# A nanobody against a ModE-family regulator

The starting design is a 126-residue nanobody set against a largely helical surface of a putative ModE-family transcriptional regulator from Chthoniobacter, possibly a single domain of it. Every structure and outcome here is computed, and none rests on a binding measurement.

Target: MTEPTLKVRVRIMNDEQIAFGPGKAQLLESLLATGSLNRTASLMKMSYVKALSLARTMNEQFAQPLVELARGGKQGGGTHVTELGRKVLAEYQAMADATEKAARPSWLRLRKLLRA

Starting nanobody: QVQLQESGGGLVMTGGSLRLSCAVSGRSIGTLAMAWFRQAPGKEREFVSGMLGFSDNTYSADSVKDRFTISRDKTKNTVYLQMNSLKPEDTAVYYCAAVEILSFSGGFSPEEFDYWGQGTQVTVSS

Folding the sequences together gives this model.
Amino acid sequence: MTEPTLKVRVRIMNDEQIAFGPGKAQLLESLLATGSLNRTASLMKMSYVKALSLARTMNEQFAQPLVELARGGKQGGGTHVTELGRKVLAEYQAMADATEKAARPSWLRLRKLLRA
Amino acid sequence: QVQLQESGGGLVMTGGSLRLSCAVSGRSIGTLAMAWFRQAPGKEREFVSGMLGFSDNTYSADSVKDRFTISRDKTKNTVYLQMNSLKPEDTAVYYCAAVEILSFSGGFSPEEFDYWGQGTQVTVSS
Repeated sequence: MTEPTLKVRVRIMNDEQIAFGPGKAQLLESLLATGSLNRTASLMKMSYVKALSLARTMNEQFAQPLVELARGGKQGGGTHVTELGRKVLAEYQAMADATEKAARPSWLRLRKLLRA
Repeated sequence: QVQLQESGGGLVMTGGSLRLSCAVSGRSIGTLAMAWFRQAPGKEREFVSGMLGFSDNTYSADSVKDRFTISRDKTKNTVYLQMNSLKPEDTAVYYCAAVEILSFSGGFSPEEFDYWGQGTQVTVSS
């Protein structure tokens, strides 16, 4: 028996582009926990090339990099989340958490209407 | 400010299961790095399992990764450790720990965590 859950996905838009959102937040979180872009790609079930592209596009949305990428390394050694990256992740987590809390009363009422 | 309270410890037979709980107050677990540690008599505190605030990804020590599962309930602001297939070597005081993401440098070592619970004893007997 599975119970339904609420997932709230916040996207910060810059014009029509996603400046930051759930994918980039998960990337930062996994890099912070593992220090490895290879392991991050595995955890996110994507290729290394896709993970690298995501990291690069994320960095382009900010005045300073959120992640310092290891040059030329497939193993992702030397990859780490910067101080700015930790700050951005912390603020995003706070925003996502607050949004989920605000939605909770309506979520609880809607949950009662879902098929078991 | 942030307070952690473990519960659910006790005596259990080899092969049994136990679920530990860590109730968090003062801060949302959705904004914290959370981890379980354990300390057997005469040994150093060691990492058991952890998760960060946004994703559901979990990280576990090799010695427990097939038997223990960390999880959370954000609505109860509570973190859990489900322990299955328990062995006598799992006997220890189990601690819940937390740290703000801004302060977390990526290591799951005791030195990285600012907030600690009082611990709950788990005893696995033959």

Numbering is sequential along each chain, not an antibody scheme. Substitutions are always in the nanobody, and each variant is compared with the baseline, the best design so far.

Initially, the nanobody's CDR2 loop hydrogen-bonds to target Glu29 and rests Phe54 and Tyr59 on nearby side chains. CDR1 reaches target Asp97 and Lys101, while CDR3 lays hydrophobic residues against target Leu32, Ala33 and the helix spanning Arg86 to Gln93. Salt bridges join binder Asp56 to target Lys7 and binder Lys74 to target Glu100.

## CDR2 and its flanking loops

What does S55Q/D56E/N57Y do in CDR2?

Result: The predicted effect is strongly negative, and no reliable pose emerges. In the baseline, Ser55 hydrogen-bonds to target Glu29, Asp56 pairs with target Lys7, and Asn57 grazes target Gln26 and Leu43. Lengthening all three may spoil a close polar fit.

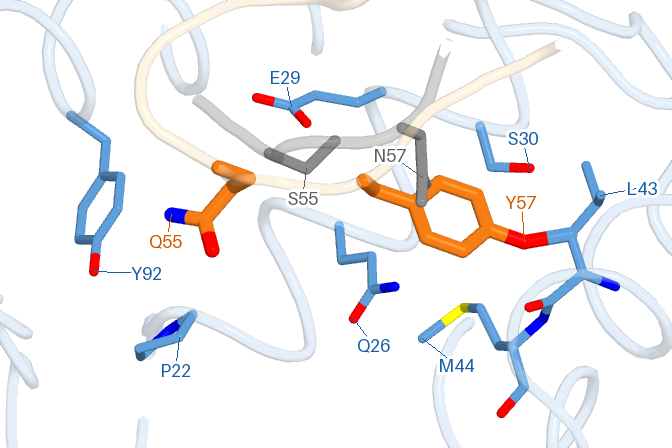
S55Q and N57Y near target Gln26, Glu29, Ser30 and Leu43, with old side chains gray, new ones orange and target residues blue. Each close-up shows one of several predicted models, with close polar atoms joined by dashes; the text follows the consensus of the predictions, so the two can differ.

How does L52F/L102K, spanning CDR2 and CDR3, fare?

Result: By the model, it is much less likely to bind, and its placement is uncertain. Leu52 lies against target Glu29, and Leu102 against target Arg86 and Lys87. Without a dependable pose, the contacts cannot explain the loss.

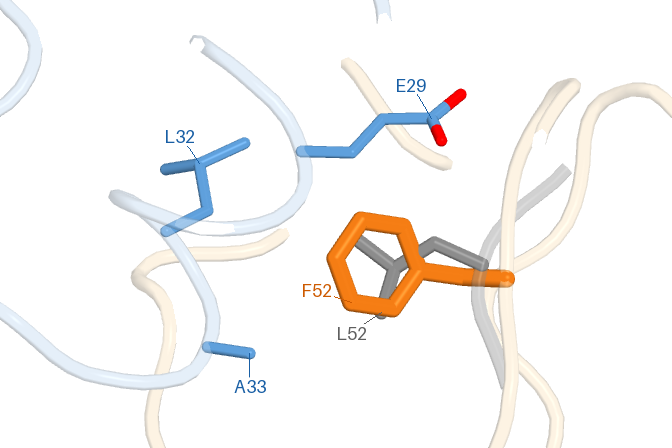
L52F beside target Glu29, Leu32 and Ala33.

What follows from Y59Q in CDR2 with F104I/S105F in CDR3?

Result: The predicted effect is large and negative, leaving no trustworthy pose. Tyr59 covers target Ala33, Thr34 and Leu43, while Phe104 meets target Leu32, which Ser105 only brushes. Removing both existing rings may cost too much nonpolar contact.

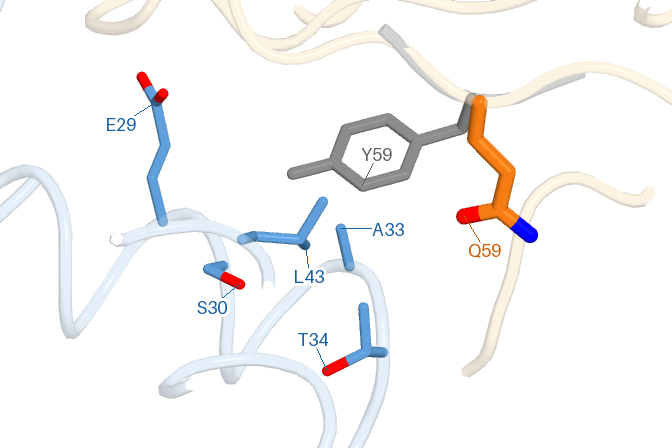
Y59Q, laid onto the earlier design's pose, near target Ala33, Thr34 and Leu43.

What about T31I/Y59W/F108L, one substitution in each CDR?

Result: Binding becomes far less likely in the model, which cannot place the nanobody confidently. Baseline Thr31 touches target Asp97, and Tyr59 and Phe108 share target Ala33. All the replacements are hydrophobic, so hydrophobicity alone seems insufficient.

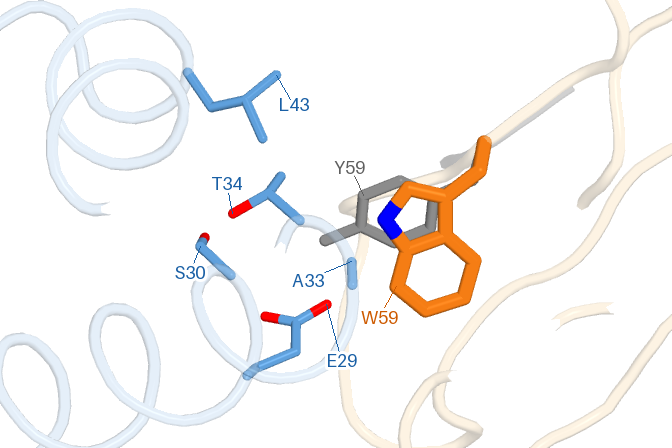
Y59W near target Ala33, Thr34 and Leu43.

What does T31S in CDR1 do alone?

Result: The predicted effect is strongly negative, again without a settled pose. Serine keeps the hydroxyl of Thr31, which sits against target Asp97, but lacks its methyl group. That branch may support packing or loop shape.

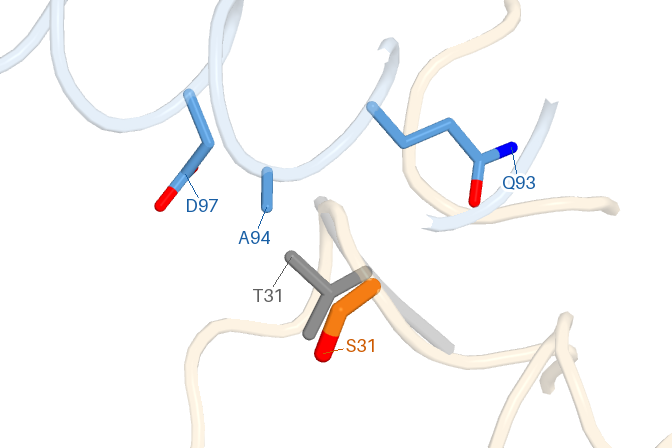
T31S, laid onto the earlier design's pose, near target Gln93, Ala94 and Asp97.

## The surface around target Glu29 and Gln93

How does L52F in CDR2 fare by itself?

Result: This variant is less likely to bind, by the model. The ring keeps leucine's contact with target Glu29 and adds target Leu32 and Ala33. However, binder Ser28 and Thr31 lose target Asp97, and Phe54 loses target Pro22. In this setting, the gains apparently do not repay those losses.

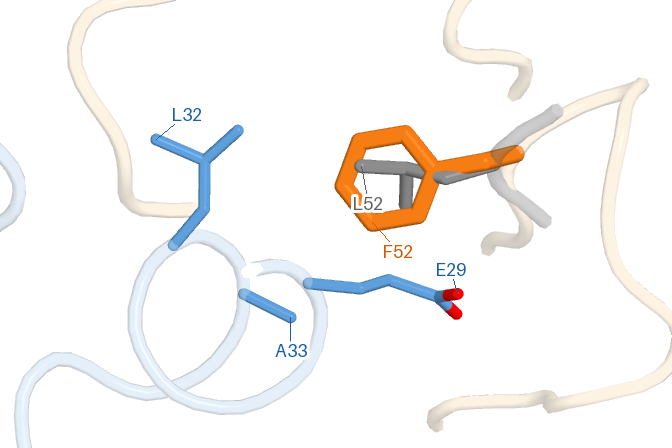
L52F against target Glu29, Leu32 and Ala33.

What happens when F54Y/Y59F moves a hydroxyl between the CDR2 rings?

Result: The predicted effect is positive, and this becomes the baseline. Tyr54 retains target Pro22, Ala25, Tyr92 and Ala96 and the backbone hydrogen bond to target Glu29, but loses target Gln93. Phe59 still covers target Ala33, Thr34 and Leu43. Binder Asn57 gains a hydrogen bond to target Ser30, which may explain the benefit, though this variant cannot separate the substitutions.

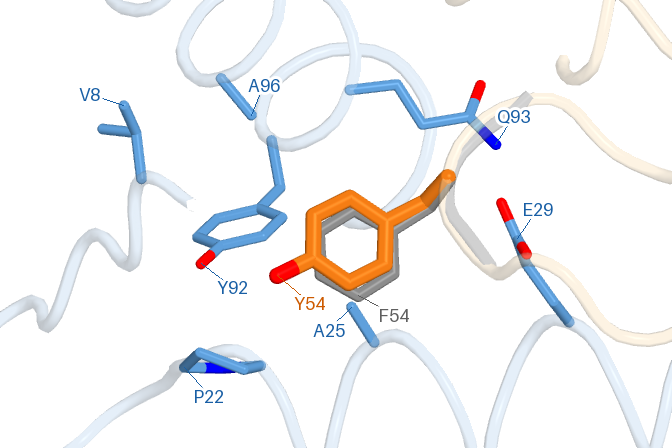
F54Y among target Pro22, Ala25, Glu29, Tyr92 and Ala96.

What comes of Y54V/F59M in CDR2 with I101Q in CDR3?

Result: The model finds binding much less likely. Val54 gives up target Pro22, Tyr92 and Ala96, and Met59 retains only target Leu43. Gln101 leaves isoleucine's patch on target Leu89, Ala90 and Gln93 for target Leu32 and Arg86, hydrogen-bonding to the latter's backbone. The Asn57 bond also disappears. New contacts seem a poor exchange for broad nonpolar packing.

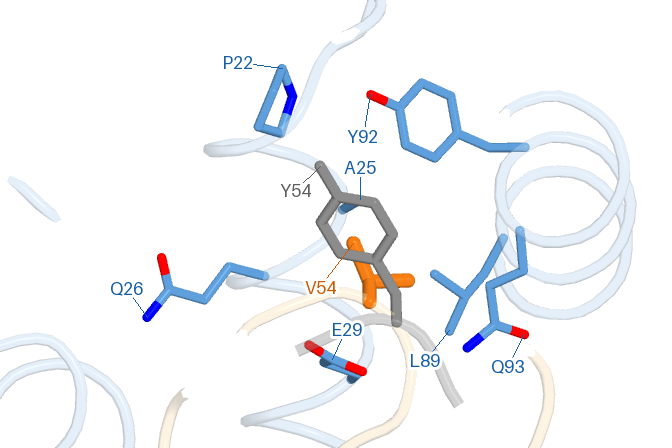
Y54V near target Ala25, Glu29 and Gln93.

How does G30L/L52N/I101T, across all three CDRs, compare?

Result: The predicted effect is heavily negative, with no credible pose. Gly30 only skims target Gln93 and Asp97, and leucine could crowd that spot. Smaller polar residues may also weaken the packing of Leu52 on target Glu29 and Ile101 on target Leu89 and Ala90.

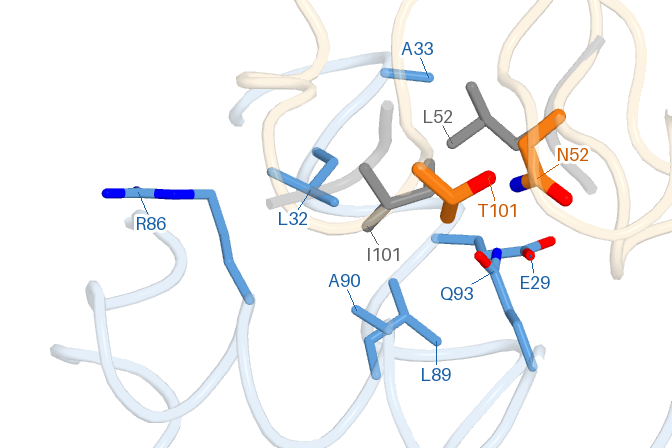
I101T and L52N, laid onto the earlier design's pose, near target Glu29, Leu89 and Ala90.

What does G53E in CDR2 do alongside F104S/G106Y in CDR3?

Result: By the model, binding is far less likely and the pose unresolved. The backbone of Gly53 hydrogen-bonds to target Glu29, which an added acid might repel. Serine also removes the Phe104 ring from target Leu32, a residue Gly106 scarcely reaches.

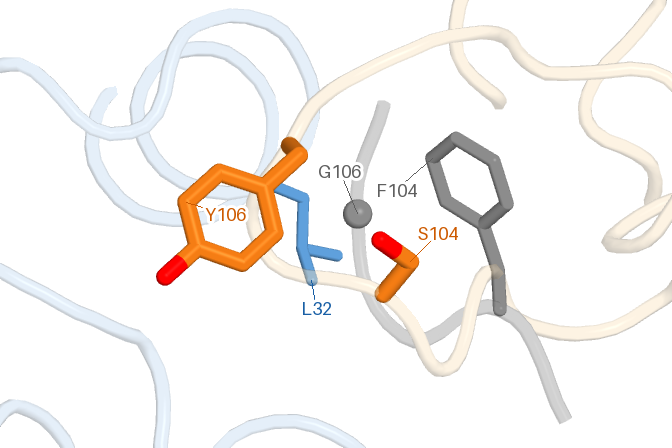
F104S and G106Y, laid onto the earlier design's pose, near target Leu32.

What happens with L52F/G53W in CDR2 and L102K in CDR3?

Result: The variant is more likely to bind, by the model, and becomes the baseline. Phe52 adds target Leu32 to its Glu29 contact. Lys102 trades leucine's packing on target Lys87 for a backbone hydrogen bond to target Arg86. Trp53 loses glycine's bond and makes no lasting target contact. Binder Tyr54 gains target Gln93 and Asp97, while CDR1 releases target Asp97 and Lys101.

The interface appears to shift. Since L52F/L102K fares badly in the starting design, its value probably depends on Trp53, the Tyr54/Phe59 pair, or both.

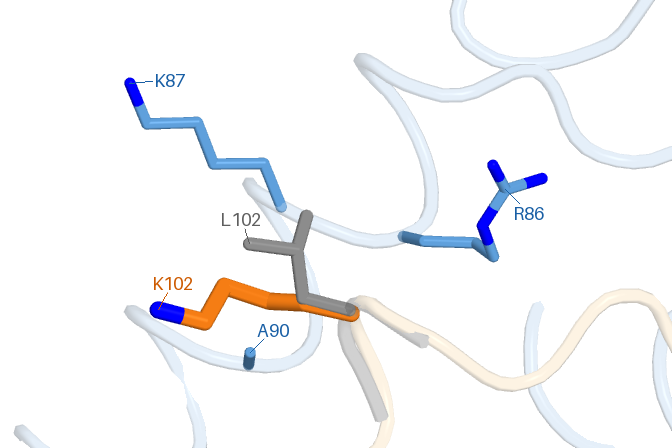
L102K beside target Arg86, Lys87 and Ala90.

## The CDR2 rings and CDR3

What does restoring a CDR2 hydroxyl with F59Y do?

Result: The predicted effect is negative. Tyr59 keeps target Ser30, Ala33 and Leu43 but loses target Glu29, and binder Asn57 no longer hydrogen-bonds to target Ser30. The hydroxyl seems to disturb this neighboring polar contact.

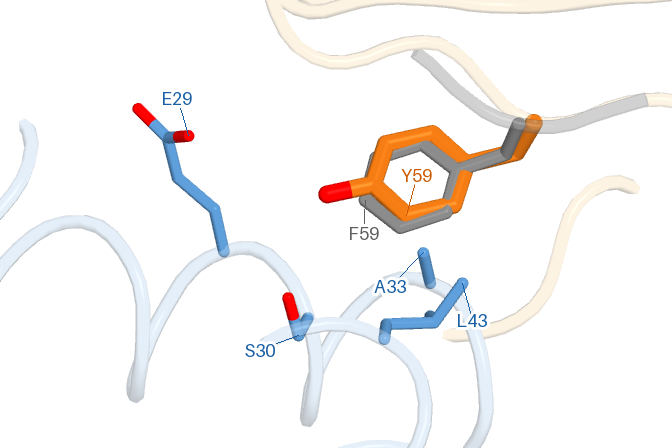
F59Y near target Glu29, Ser30, Ala33 and Leu43.

How does Y54F in CDR2 fare with I101L/G107L in CDR3?

Result: Binding is less likely, by the model. Phe54 still meets target Gln93, Ala96 and Asp97, and Leu101 still meets target Leu89 and Ala90. Leu107 preserves the backbone-to-backbone hydrogen bond with target Leu32 and adds target Thr34. These contacts do not account for the decline.

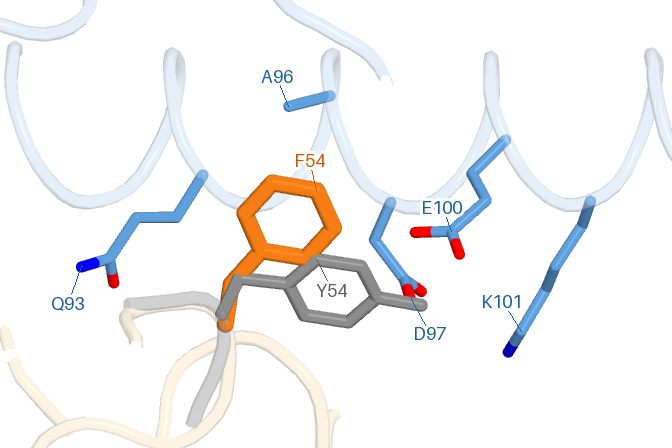
Y54F near target Gln93, Ala96, Asp97 and Glu100.

What does T31H/Y54R do across CDR1 and CDR2?

Result: Its predicted effect is negative. Arg54 keeps tyrosine's packing partners and adds salt bridges to target Asp97 and Glu100. His31 holds target Ala94 but loses threonine's contact with target Ala90. Either substitution could be responsible; exposed salt bridges often gain little because their charges must shed water.

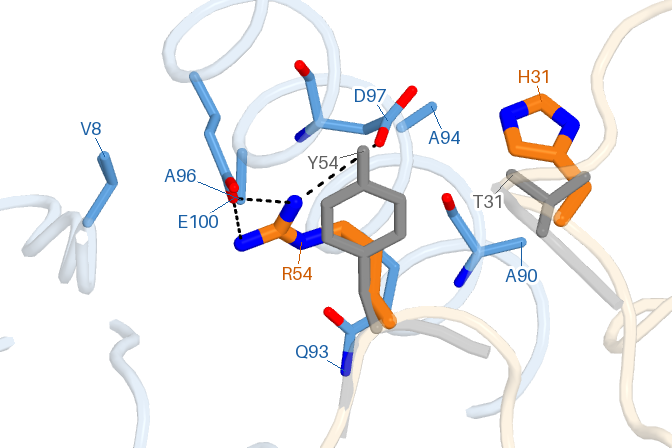
Y54R and T31H near target Ala90, Ala94, Asp97 and Glu100.

And F59Y paired with G107M in CDR3?

Result: The model rates this much less likely to bind. Tyr59 retains only target Ala33, the Asn57 bond to target Ser30 goes, and Met107 loses glycine's backbone bond to target Leu32. The drop exceeds that of F59Y alone, suggesting that methionine adds harm here.

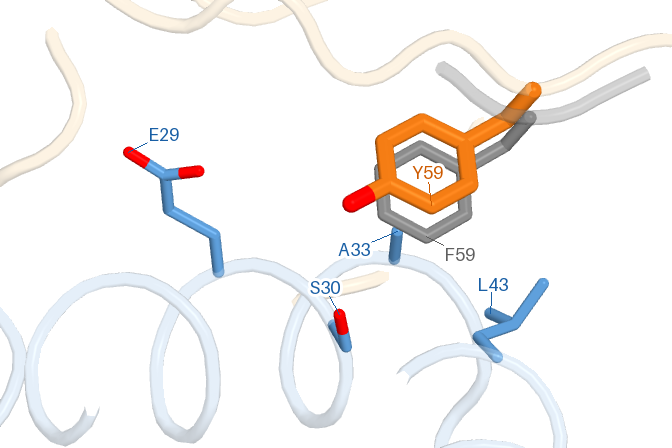
F59Y beside target Glu29, Ser30, Ala33 and Leu43.

What follows from enlarging a CDR2 ring with F52W?

Result: A large negative effect is predicted. Trp52 adds target Ala33 to the Glu29 and Leu32 contacts, but binder Lys102 loses its backbone bond to target Arg86. The larger ring may displace CDR3.

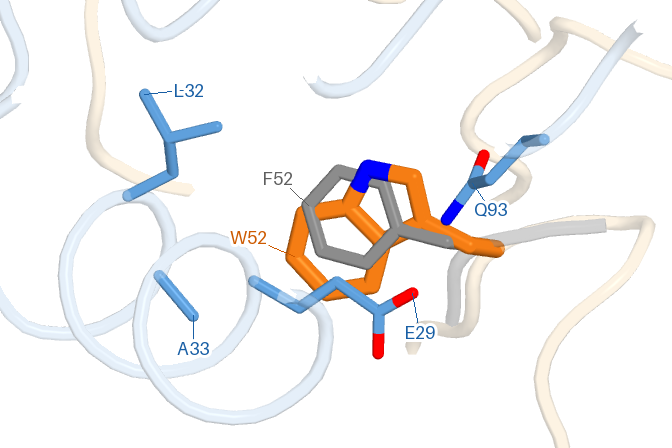
F52W near target Glu29, Leu32, Ala33 and Gln93.

What does E112N in CDR3 do?

Result: The predicted effect is positive, and the substitution is kept. Neither residue touches the target consistently, so direct contacts offer no explanation. Removing the charge might alter loop shape or longer-range electrostatics.

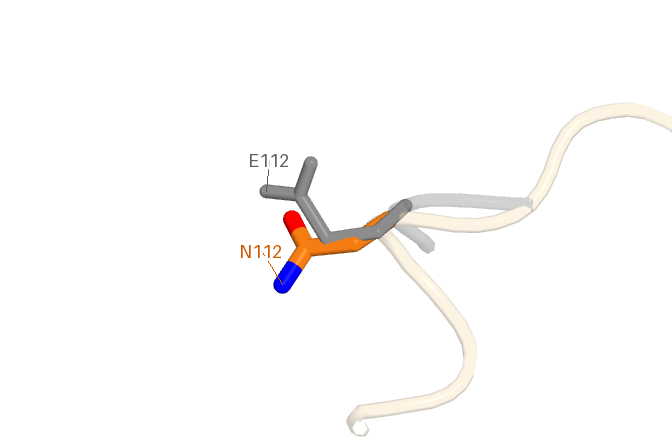
E112N, with no target residue close enough to draw.

## What the target wants

The best design overall carries L52F/G53W/F54Y/Y59F/L102K/E112N. By the model, it is far more likely to bind than the start, and its interface is confidently placed.

Final nanobody: QVQLQESGGGLVMTGGSLRLSCAVSGRSIGTLAMAWFRQAPGKEREFVSGMFWYSDNTFSADSVKDRFTISRDKTKNTVYLQMNSLKPEDTAVYYCAAVEIKSFSGGFSPENFDYWGQGTQVTVSS

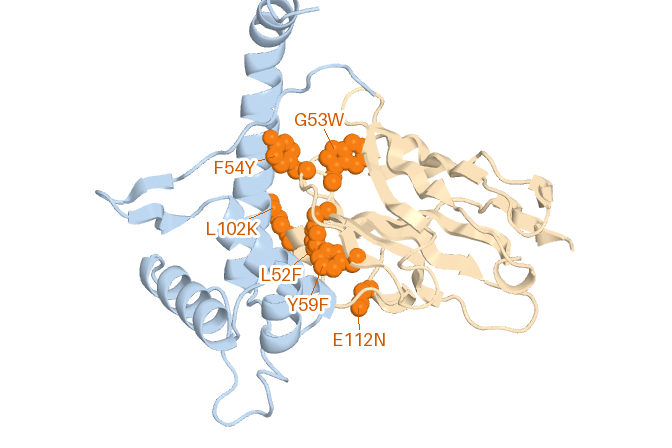
The whole final complex, target pale blue and binder pale orange, with side chains that differ from the start as orange spheres.

The predictions favor an aromatic CDR2: Phe52 on target Glu29 and Leu32, Phe59 on target Ser30, Ala33 and Leu43, and Tyr54 along target Gln93 to Asp97, hydrogen-bonding to target Glu100 and the Ala96 backbone. Short polar Ser55 and Asn57 serve target Glu29 and Ser30, while binder Asp56 and Lys74 retain their salt bridges to target Lys7 and Glu100.

The favored design also sets branched Thr31 and Ile101 against the helix around target Ala90, and Phe104 and Phe108 on target Leu32 and Ala33. Binder Lys102 and Gly107 supply backbone bonds to target Arg86 and Leu32. Trp53 and Asn112 belong to this combination without steady target contacts.

The predictions argue against Ser31, Trp52 and Tyr59 in the settings tested, and against combinations that strip rings from the interface. They also caution against judging a substitution by its added contacts, since the cost can fall on another loop.